The target is a bacterial flavin reductase family protein.

Target sequence: MRTLRDALGRFATGVAVVTTTSPGGRRTGVTVNSFTAVSLDPALVLWCLSERAPSVPAFLRAGRFAVNVLAAGQADLSQRFARPAPDKFAGVETCLTPSGLPALAGALAFFACRTVTTYEAGDHRLFIGEVEHFQWQEGEPLVFHGGRYRELCTMDLAMDRIGA

Starting minibinder sequence: SEVEKILKKLFKMAEELKKELKLTDYQLDVLEDNADYAVRKFKKNFIKAVKEKDKKKIDEYAKFIINYGGQRGVFEGKADEIEKELKKVLLS

Backbone model:
């Protein structure tokens, strides 16, 4: 039978790793495909985390987080942060930012956020944050669709040479 | 605040256990994060249980902290001793 998960998988998303630090400076991160923009003024973003995820207490205690939007070549980072592990950051290249939040090298975008509020919504928790610092670079995104990593397919619209 | 007083006791206990049981930084983080979450999630009920030395509720809260998110295994063979110390600190 066709499942709700299959139906939800028809909606293509980007992939992000959301990171934070504890008050003691220890780092955590989790892969999500639920990142979305909420508002430009004030600058608000949203993401969702399973309420049963081991990292929920860390994100709540930190009161802040960073969103690292992954590039097409970063499926390995996505997989690394999708699974529980004692030290997900071992061997991971990070960048220094004013926020002190872990910024993953090579990511297309980085949003450092203060947690504004959270909401329990069924089996997930929503995090809404206000963007305090951001940076981005050009590149192709890592895409998630139908439970699989995908990349953008470029449509050939170079009409100068095709019967225009 | 009463939340902050309880958390101070729990975090002090966690740092002492790190030395005694040789907890990794990751194990300490999980313990402290889960303790913080439990105290803030249950708030007034947690505070009441501690003030009244309600052994049954304190046992339930200690179990919540050590098991949250299926993470008891993170502590390996140290989980039982950590749980025991959680109960002891909350009863003191």
């Amino acid at each position: 039978m066709r499942t709700l998960r299959d139906a939800l998988g028809r909606f293509a998303t980007g992939v992000a790793v959301v990171t934070t630090t504890s008050p003691g400076g220890r780092r955590t991160g989790v892969t999500v495909n639920s990142f979305t923009a909420v508002s430009l003024d004030p600058a608000l973003v949203l993401w969702c985390l399973s309420e049963r995820a081991p990292s929920v207490p860390a994100f709540l205690r930190a009161g802040r987080f960073a969103v690292n939007v992954l590039a097409a070549g970063q499926a390995d980072l996505s997989q690394r942060f999708a699974r529980p592990a004692p030290d997900k950051f071992a061997g991971v290249e990070t960048c220094l930012t004013p926020s002190g939040l872990p910024a993953l090298a090579g990511a297309l975008a980085f949003f450092a956020c203060r947690t504004v509020t959270t909401y329990e919504a069924g089996d997930h928790r929503l995090f809404i944050g206000e963007v305090e610092h951001f940076q981005w670079q050009e590149g192709e995104p890592l895409v998630f669709h139908g439970g699989r990593y995908r990349e953008l397919c470029t449509m050939d619209l170079a009409m100068d040479r095709i019967g225009a | 605040s009463e939340v902050e007083k309880i958390l101070k006791k729990l975090f002090k206990m966690a740092e002492e256990l790190k030395k005694e049981l040789k907890l990794t930084d990751y194990q300490l983080d999980v313990l402290e994060d889960n303790a913080d979450y439990a105290v803030r999630k249950f708030k007034k009920n947690f505070i009441k249980a501690v003030k009244e030395k309600d052994k049954k509720k304190i046992d339930e809260y200690a179990k919540f902290i050590i098991n949250y998110g299926g993470q008891r295994g993170v502590f390996e063979g140290k989980a039982d001793e950590i749980e025991k110390e959680l109960k002891k600190v909350l009863l003191s």

All structures and binding outcomes here are computational predictions, and none comes from an assay.

Round 1 makes the replacement D36Q in the starting design, which serves as the current lead. Predicted binding worsens. Asp36, on binder helix 2, rests against target Arg61, and the variant has no reliable placement on the target. A longer, neutral side chain may suit that arginine less well.

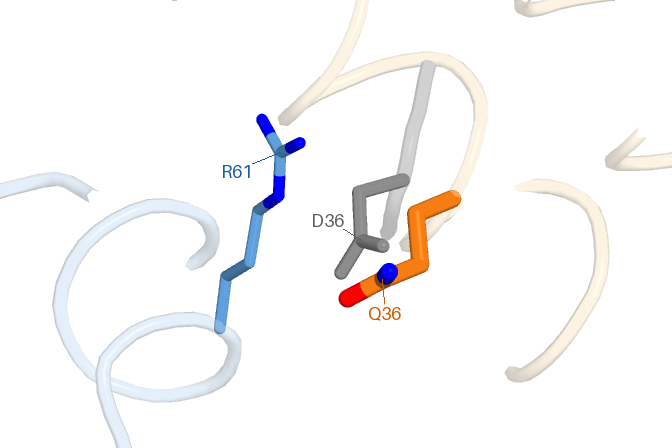
D36Q beside target Arg61, with the old side chain gray, the new one orange and the target blue. These views use one predicted model apiece and draw its polar contacts as dashes; a bond that most other predictions lack is treated as absent in the text.

Round 2 tries Y37R, and the model suggests a looser binder than the current lead. Binder Tyr37, also on helix 2, hydrogen-bonds to target Glu51 and packs against Pro57 and Leu60. The variant docks uncertainly, perhaps because a flexible, charged chain covers this nonpolar patch poorly.

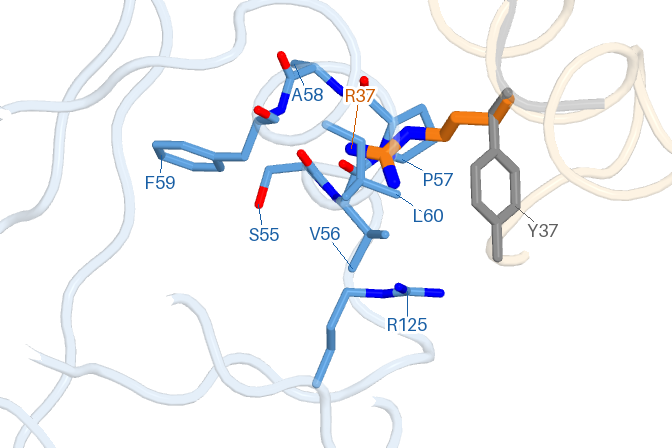
Y37R overlaid on the earlier pose, near target Val56, Pro57, Leu60 and Arg125.

Following D29E and K41G in round 3, the target is expected to be bound less well. On helix 2, binder Asp29 forms a salt bridge with target Arg26, while Lys41 grazes target Glu120. No clear binding mode emerges, and either replacement could be responsible.

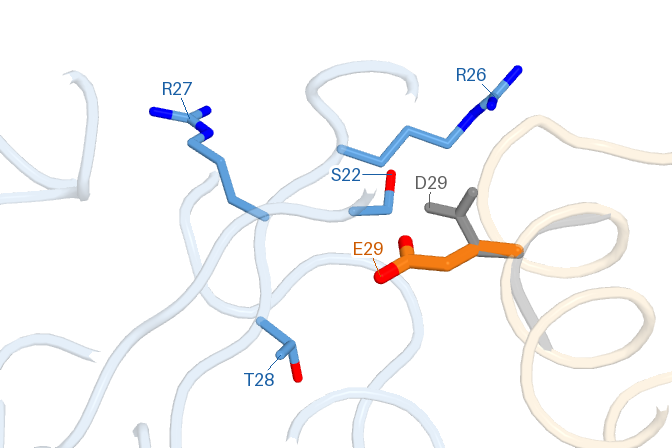
D29E overlaid on the earlier pose, near target Ser22 and Arg26.

Under Y26W and E32I in round 4, computed affinity holds about steady. At binder position 26, tryptophan loses tyrosine's hydrogen bond to the target's Ala85 backbone, keeps the packing on Ala85 and Pro86, and adds Arg26. Binder Ile32 packs against target Arg61 where glutamate made a salt bridge. New packing may offset the lost polar bonds. Neither replacement is kept.

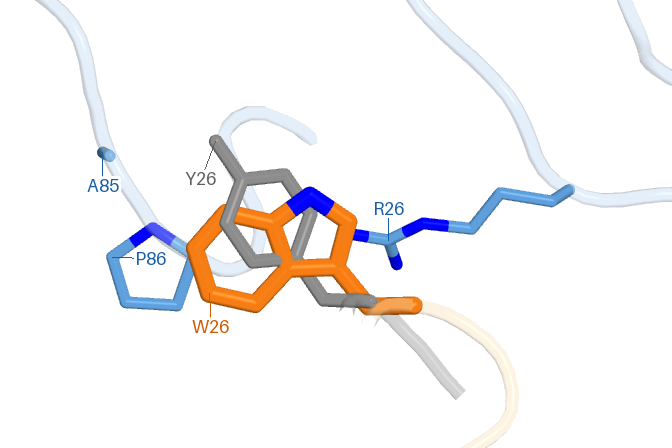
Y26W with target Arg26, Ala85 and Pro86.

In round 5, the K41E variant is predicted to form a weaker complex than the current lead. Binder Lys41 only brushes target Glu120, yet reversing its charge leaves the docking unresolved. Repulsion between the glutamates is a plausible cause.

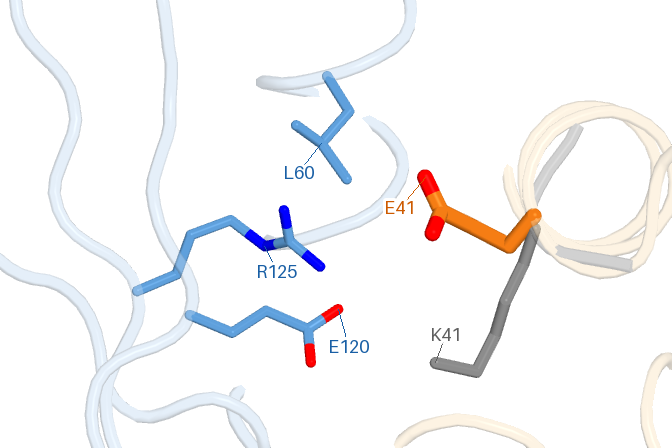
K41E overlaid on the earlier pose, near target Leu60, Glu120 and Arg125.

With D29N in round 6, predicted binding holds. Binder Asn29 gives up the salt bridge to target Arg26 but still lies against it, suggesting that shape matters more than charge here. The starting design remains the current lead.

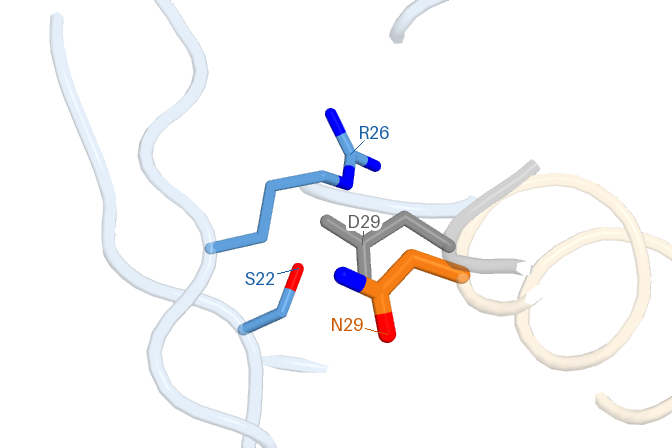
D29N with target Ser22 and Arg26.

Round 7 pairs D29S with Y37W, giving a binder modelled as looser than the current lead. Serine shortens the side chain facing target Arg26, and tryptophan enlarges the ring on target Pro57 and Leu60. The variant finds no dependable position, and the effects cannot be separated.

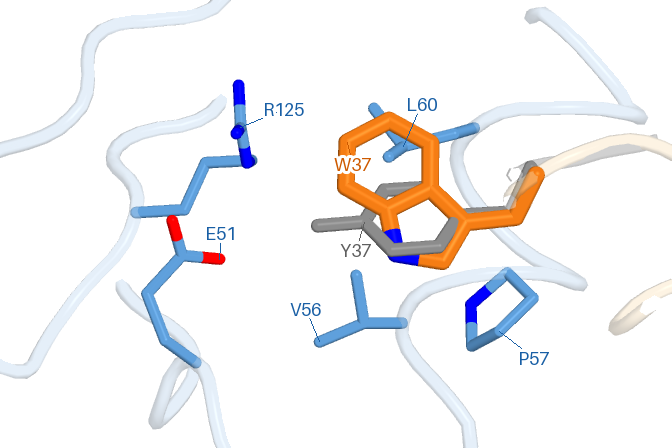
Y37W with target Glu51, Val56, Pro57 and Leu60.

Following E32T and Y37W in round 8, the target should be held less well, according to the prediction. Threonine cannot make binder Glu32's salt bridge to target Arg61, and the docking is again uncertain. Both Trp37 variants fare worse, hinting that the ring is too bulky, though it is never tested alone.

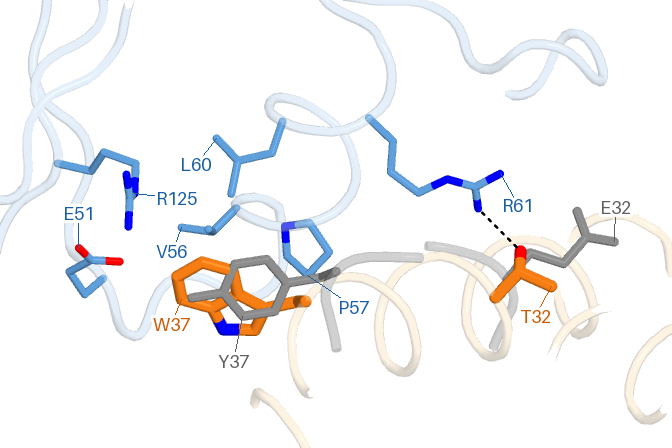
Y37W and E32T with target Glu51, Pro57, Leu60 and Arg61.

Under Y68E in round 9, computed affinity goes down. Tyr68, in a binder loop, hydrogen-bonds to the target's Glu51 backbone and packs against Pro57. The variant lacks a well-defined fit, possibly because glutamate offers no ring or hydrogen-bond donor and brings negative charge toward Glu51.

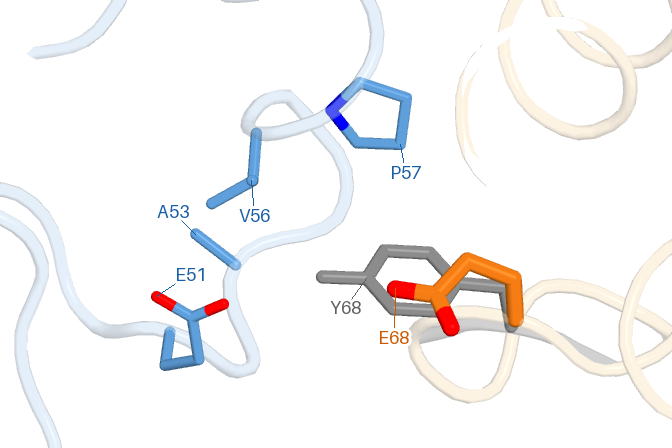
Y68E overlaid on the earlier pose, near target Glu51, Ala53 and Pro57.

Round 10 combines D25L and Y37F, and the modelled complex is less tight than the current lead's. Leucine removes binder Asp25's salt bridge to target Arg26, while phenylalanine removes the hydroxyl that bonds to target Glu51. No trustworthy structure shows which loss matters.

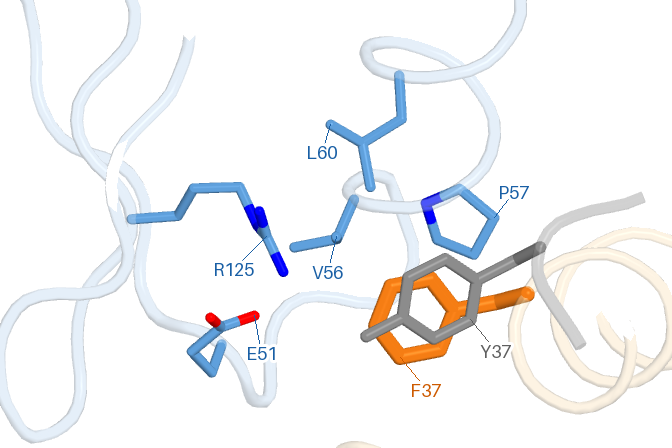
Y37F with target Glu51, Val56, Pro57 and Leu60.

With E32L and E52N in round 11, predicted binding improves. Binder Leu32 trades the salt bridge to target Arg61 for packing against it, and binder Phe11 largely loses touch with that arginine. Position 52, on binder helix 3, makes no lasting contact before or after. Leucine may suit the arginine's hydrocarbon stem, but its effect is not isolated. This variant becomes the current lead.

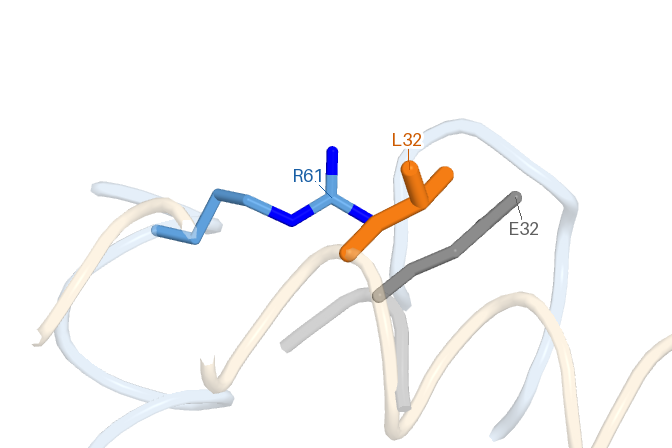
E32L with target Arg61.

Round 12 introduces D33E and Y68M, and the binder is predicted to be far looser than the current lead. Binder Asp33, on helix 2, bridges target Arg26 and Arg61 and packs against Pro57 and Ala58. The variant cannot be placed reliably. Glutamate may be too long for that spot, and methionine cannot supply Tyr68's hydrogen bond, so either could contribute.

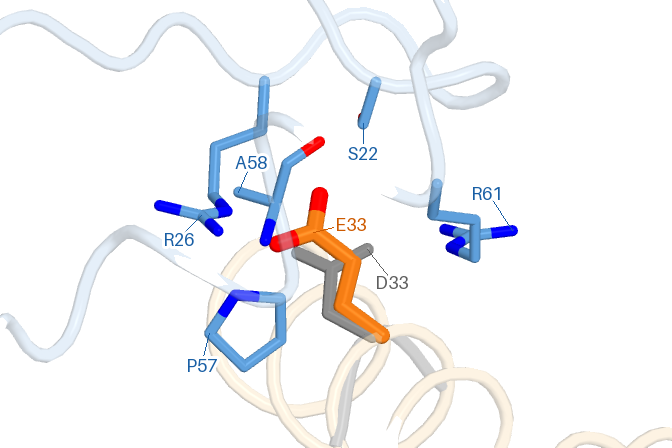
D33E overlaid on the earlier pose, near target Arg26, Pro57, Ala58 and Arg61.

Following F11R and Y37H in round 13, the target is expected to be bound much less well. Binder Phe11, on helix 1, only skims target Arg61, while Tyr37 covers target Val56, Pro57 and Leu60. The docking becomes unclear. Arginine could repel Arg61, or the smaller, polar histidine could cover the patch poorly.

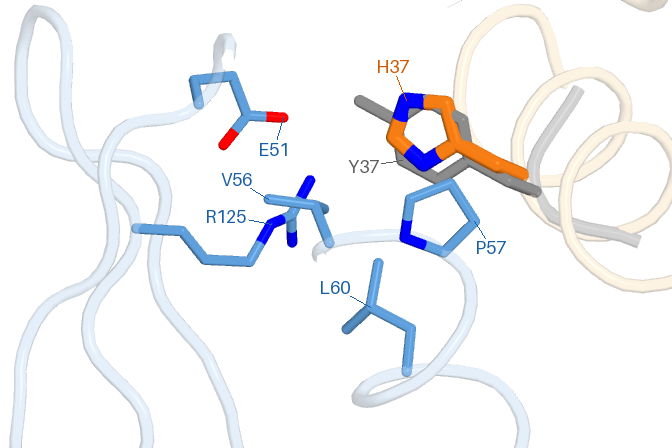
Y37H overlaid on the earlier pose, near target Val56, Pro57 and Leu60.

Under N34L and Y37F in round 14, computed affinity goes up. On helix 2, binder Leu34 packs against target Pro57, which asparagine hardly reached. Phe37 loses the hydrogen bond to target Glu51 but stays on Val56, Pro57 and Leu60. Together they appear to match this nonpolar patch better, and both enter the current lead. The hydroxyl seems dispensable here, casting some suspicion on D25L in round 10.

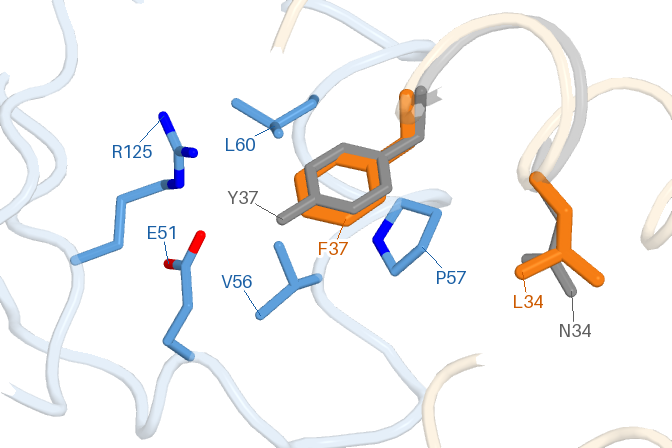
Y37F and N34L with target Val56, Pro57 and Leu60.

In round 15, the variant with Y26S and G69Q is modelled to bind far less tightly than the current lead. Binder Tyr26 now leans on target Arg26, and Gly69, in the binder loop, lightly touches target Arg52 and Pro54. No convincing arrangement results. Serine may sacrifice packing, or glutamine may crowd a spot that had no side chain.

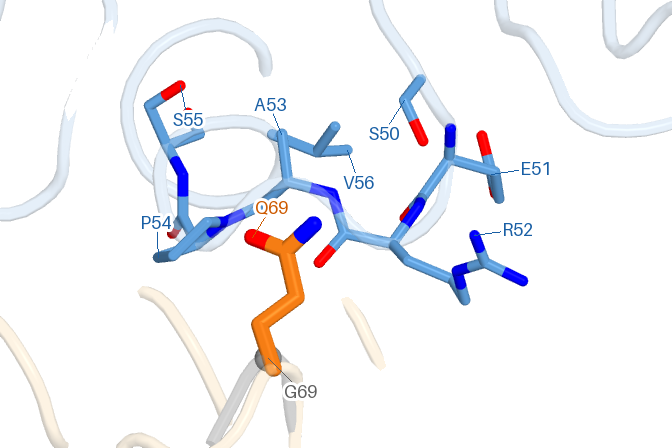
G69Q overlaid on the earlier pose, near target Arg52, Ala53 and Pro54.

With D29E and D33E in round 16, predicted binding worsens sharply. Both binder aspartates now pair with target Arg26 and Arg61, and Asp29 also hydrogen-bonds to target Ser22. Glutamates preserve the charge, yet the variant has no settled position, suggesting that length matters at one or both sites.

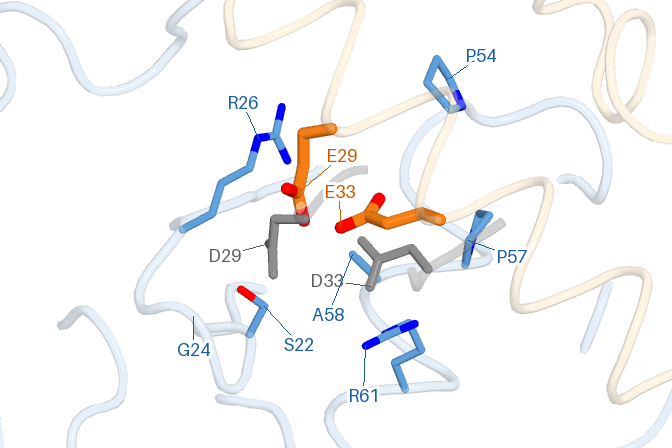
D33E and D29E with target Ser22, Arg26, Pro57 and Arg61.

Round 17 tries Y68H, and the model points to a far tighter binder than the current lead. Like tyrosine, binder His68 hydrogen-bonds to the target's Glu51 backbone and packs against Pro57. The unchanged contacts do not explain the gain, though a smaller ring may fit more comfortably. The replacement is carried forward.

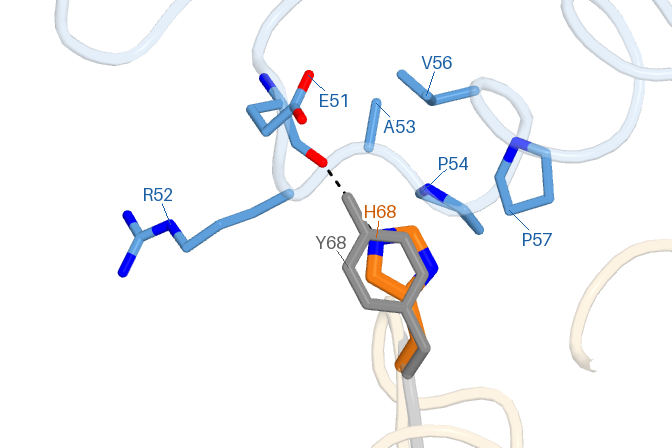
Y68H with target Glu51, Pro54 and Pro57.

Following D36E and H68N in round 18, the target is predicted to be bound far less well. Glutamate lengthens the binder side chain against target Arg61, and asparagine removes the ring on target Pro57. The variant docks unreliably, and neither replacement can be singled out.

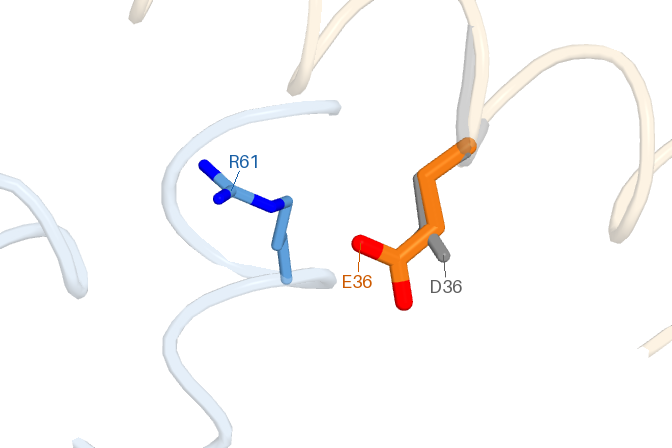
D36E overlaid on the earlier pose, beside target Arg61.

The best design overall comes from round 17 and carries E32L, N34L, Y37F, E52N and Y68H. It is predicted to bind far better than the start, with a confidently modelled interface.

Final sequence: SEVEKILKKLFKMAEELKKELKLTDYQLDVLLDLADFAVRKFKKNFIKAVKNKDKKKIDEYAKFIINHGGQRGVFEGKADEIEKELKKVLLS

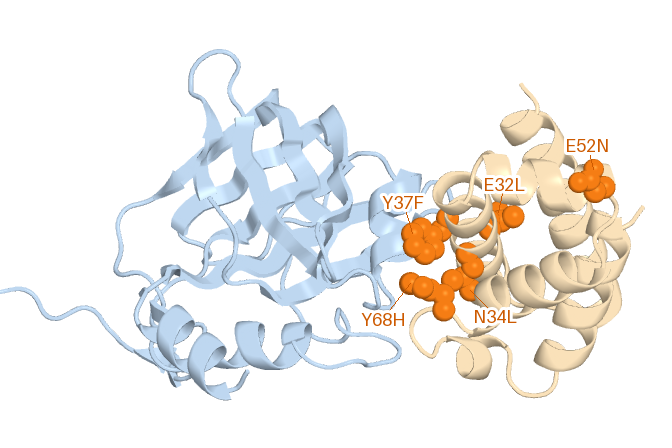
The final complex, with the target pale blue, the binder pale orange and the changed side chains as orange spheres.

The predictions favor a binder that covers the target's Val56, Pro57 and Leu60 with nonpolar side chains, here Leu34 and Phe37. Binder position 68 does best with a ring that both packs on Pro57 and hydrogen-bonds to the Glu51 backbone, and histidine there gives the clearest individual gain. Nearby, binder Gln71 packs on and hydrogen-bonds to target Pro54.

Around target Arg26 and Arg61, the predictions favor short aspartates at binder positions 29, 33 and 36, with Tyr26, Val30 and Leu32 adding packing. Asparagine at 29 is tolerated in the starting design. Position 41 appears to need its positive charge, since the final Lys41 pairs with target Glu51 and Glu120 despite lying near Arg125.

The predictions argue against glutamine at binder position 36, arginine at 37 and glutamate at 41 or 68. On weaker evidence from paired replacements, they also discourage lengthening the aspartates, putting tryptophan or histidine at 37, and adding bulk at Gly69.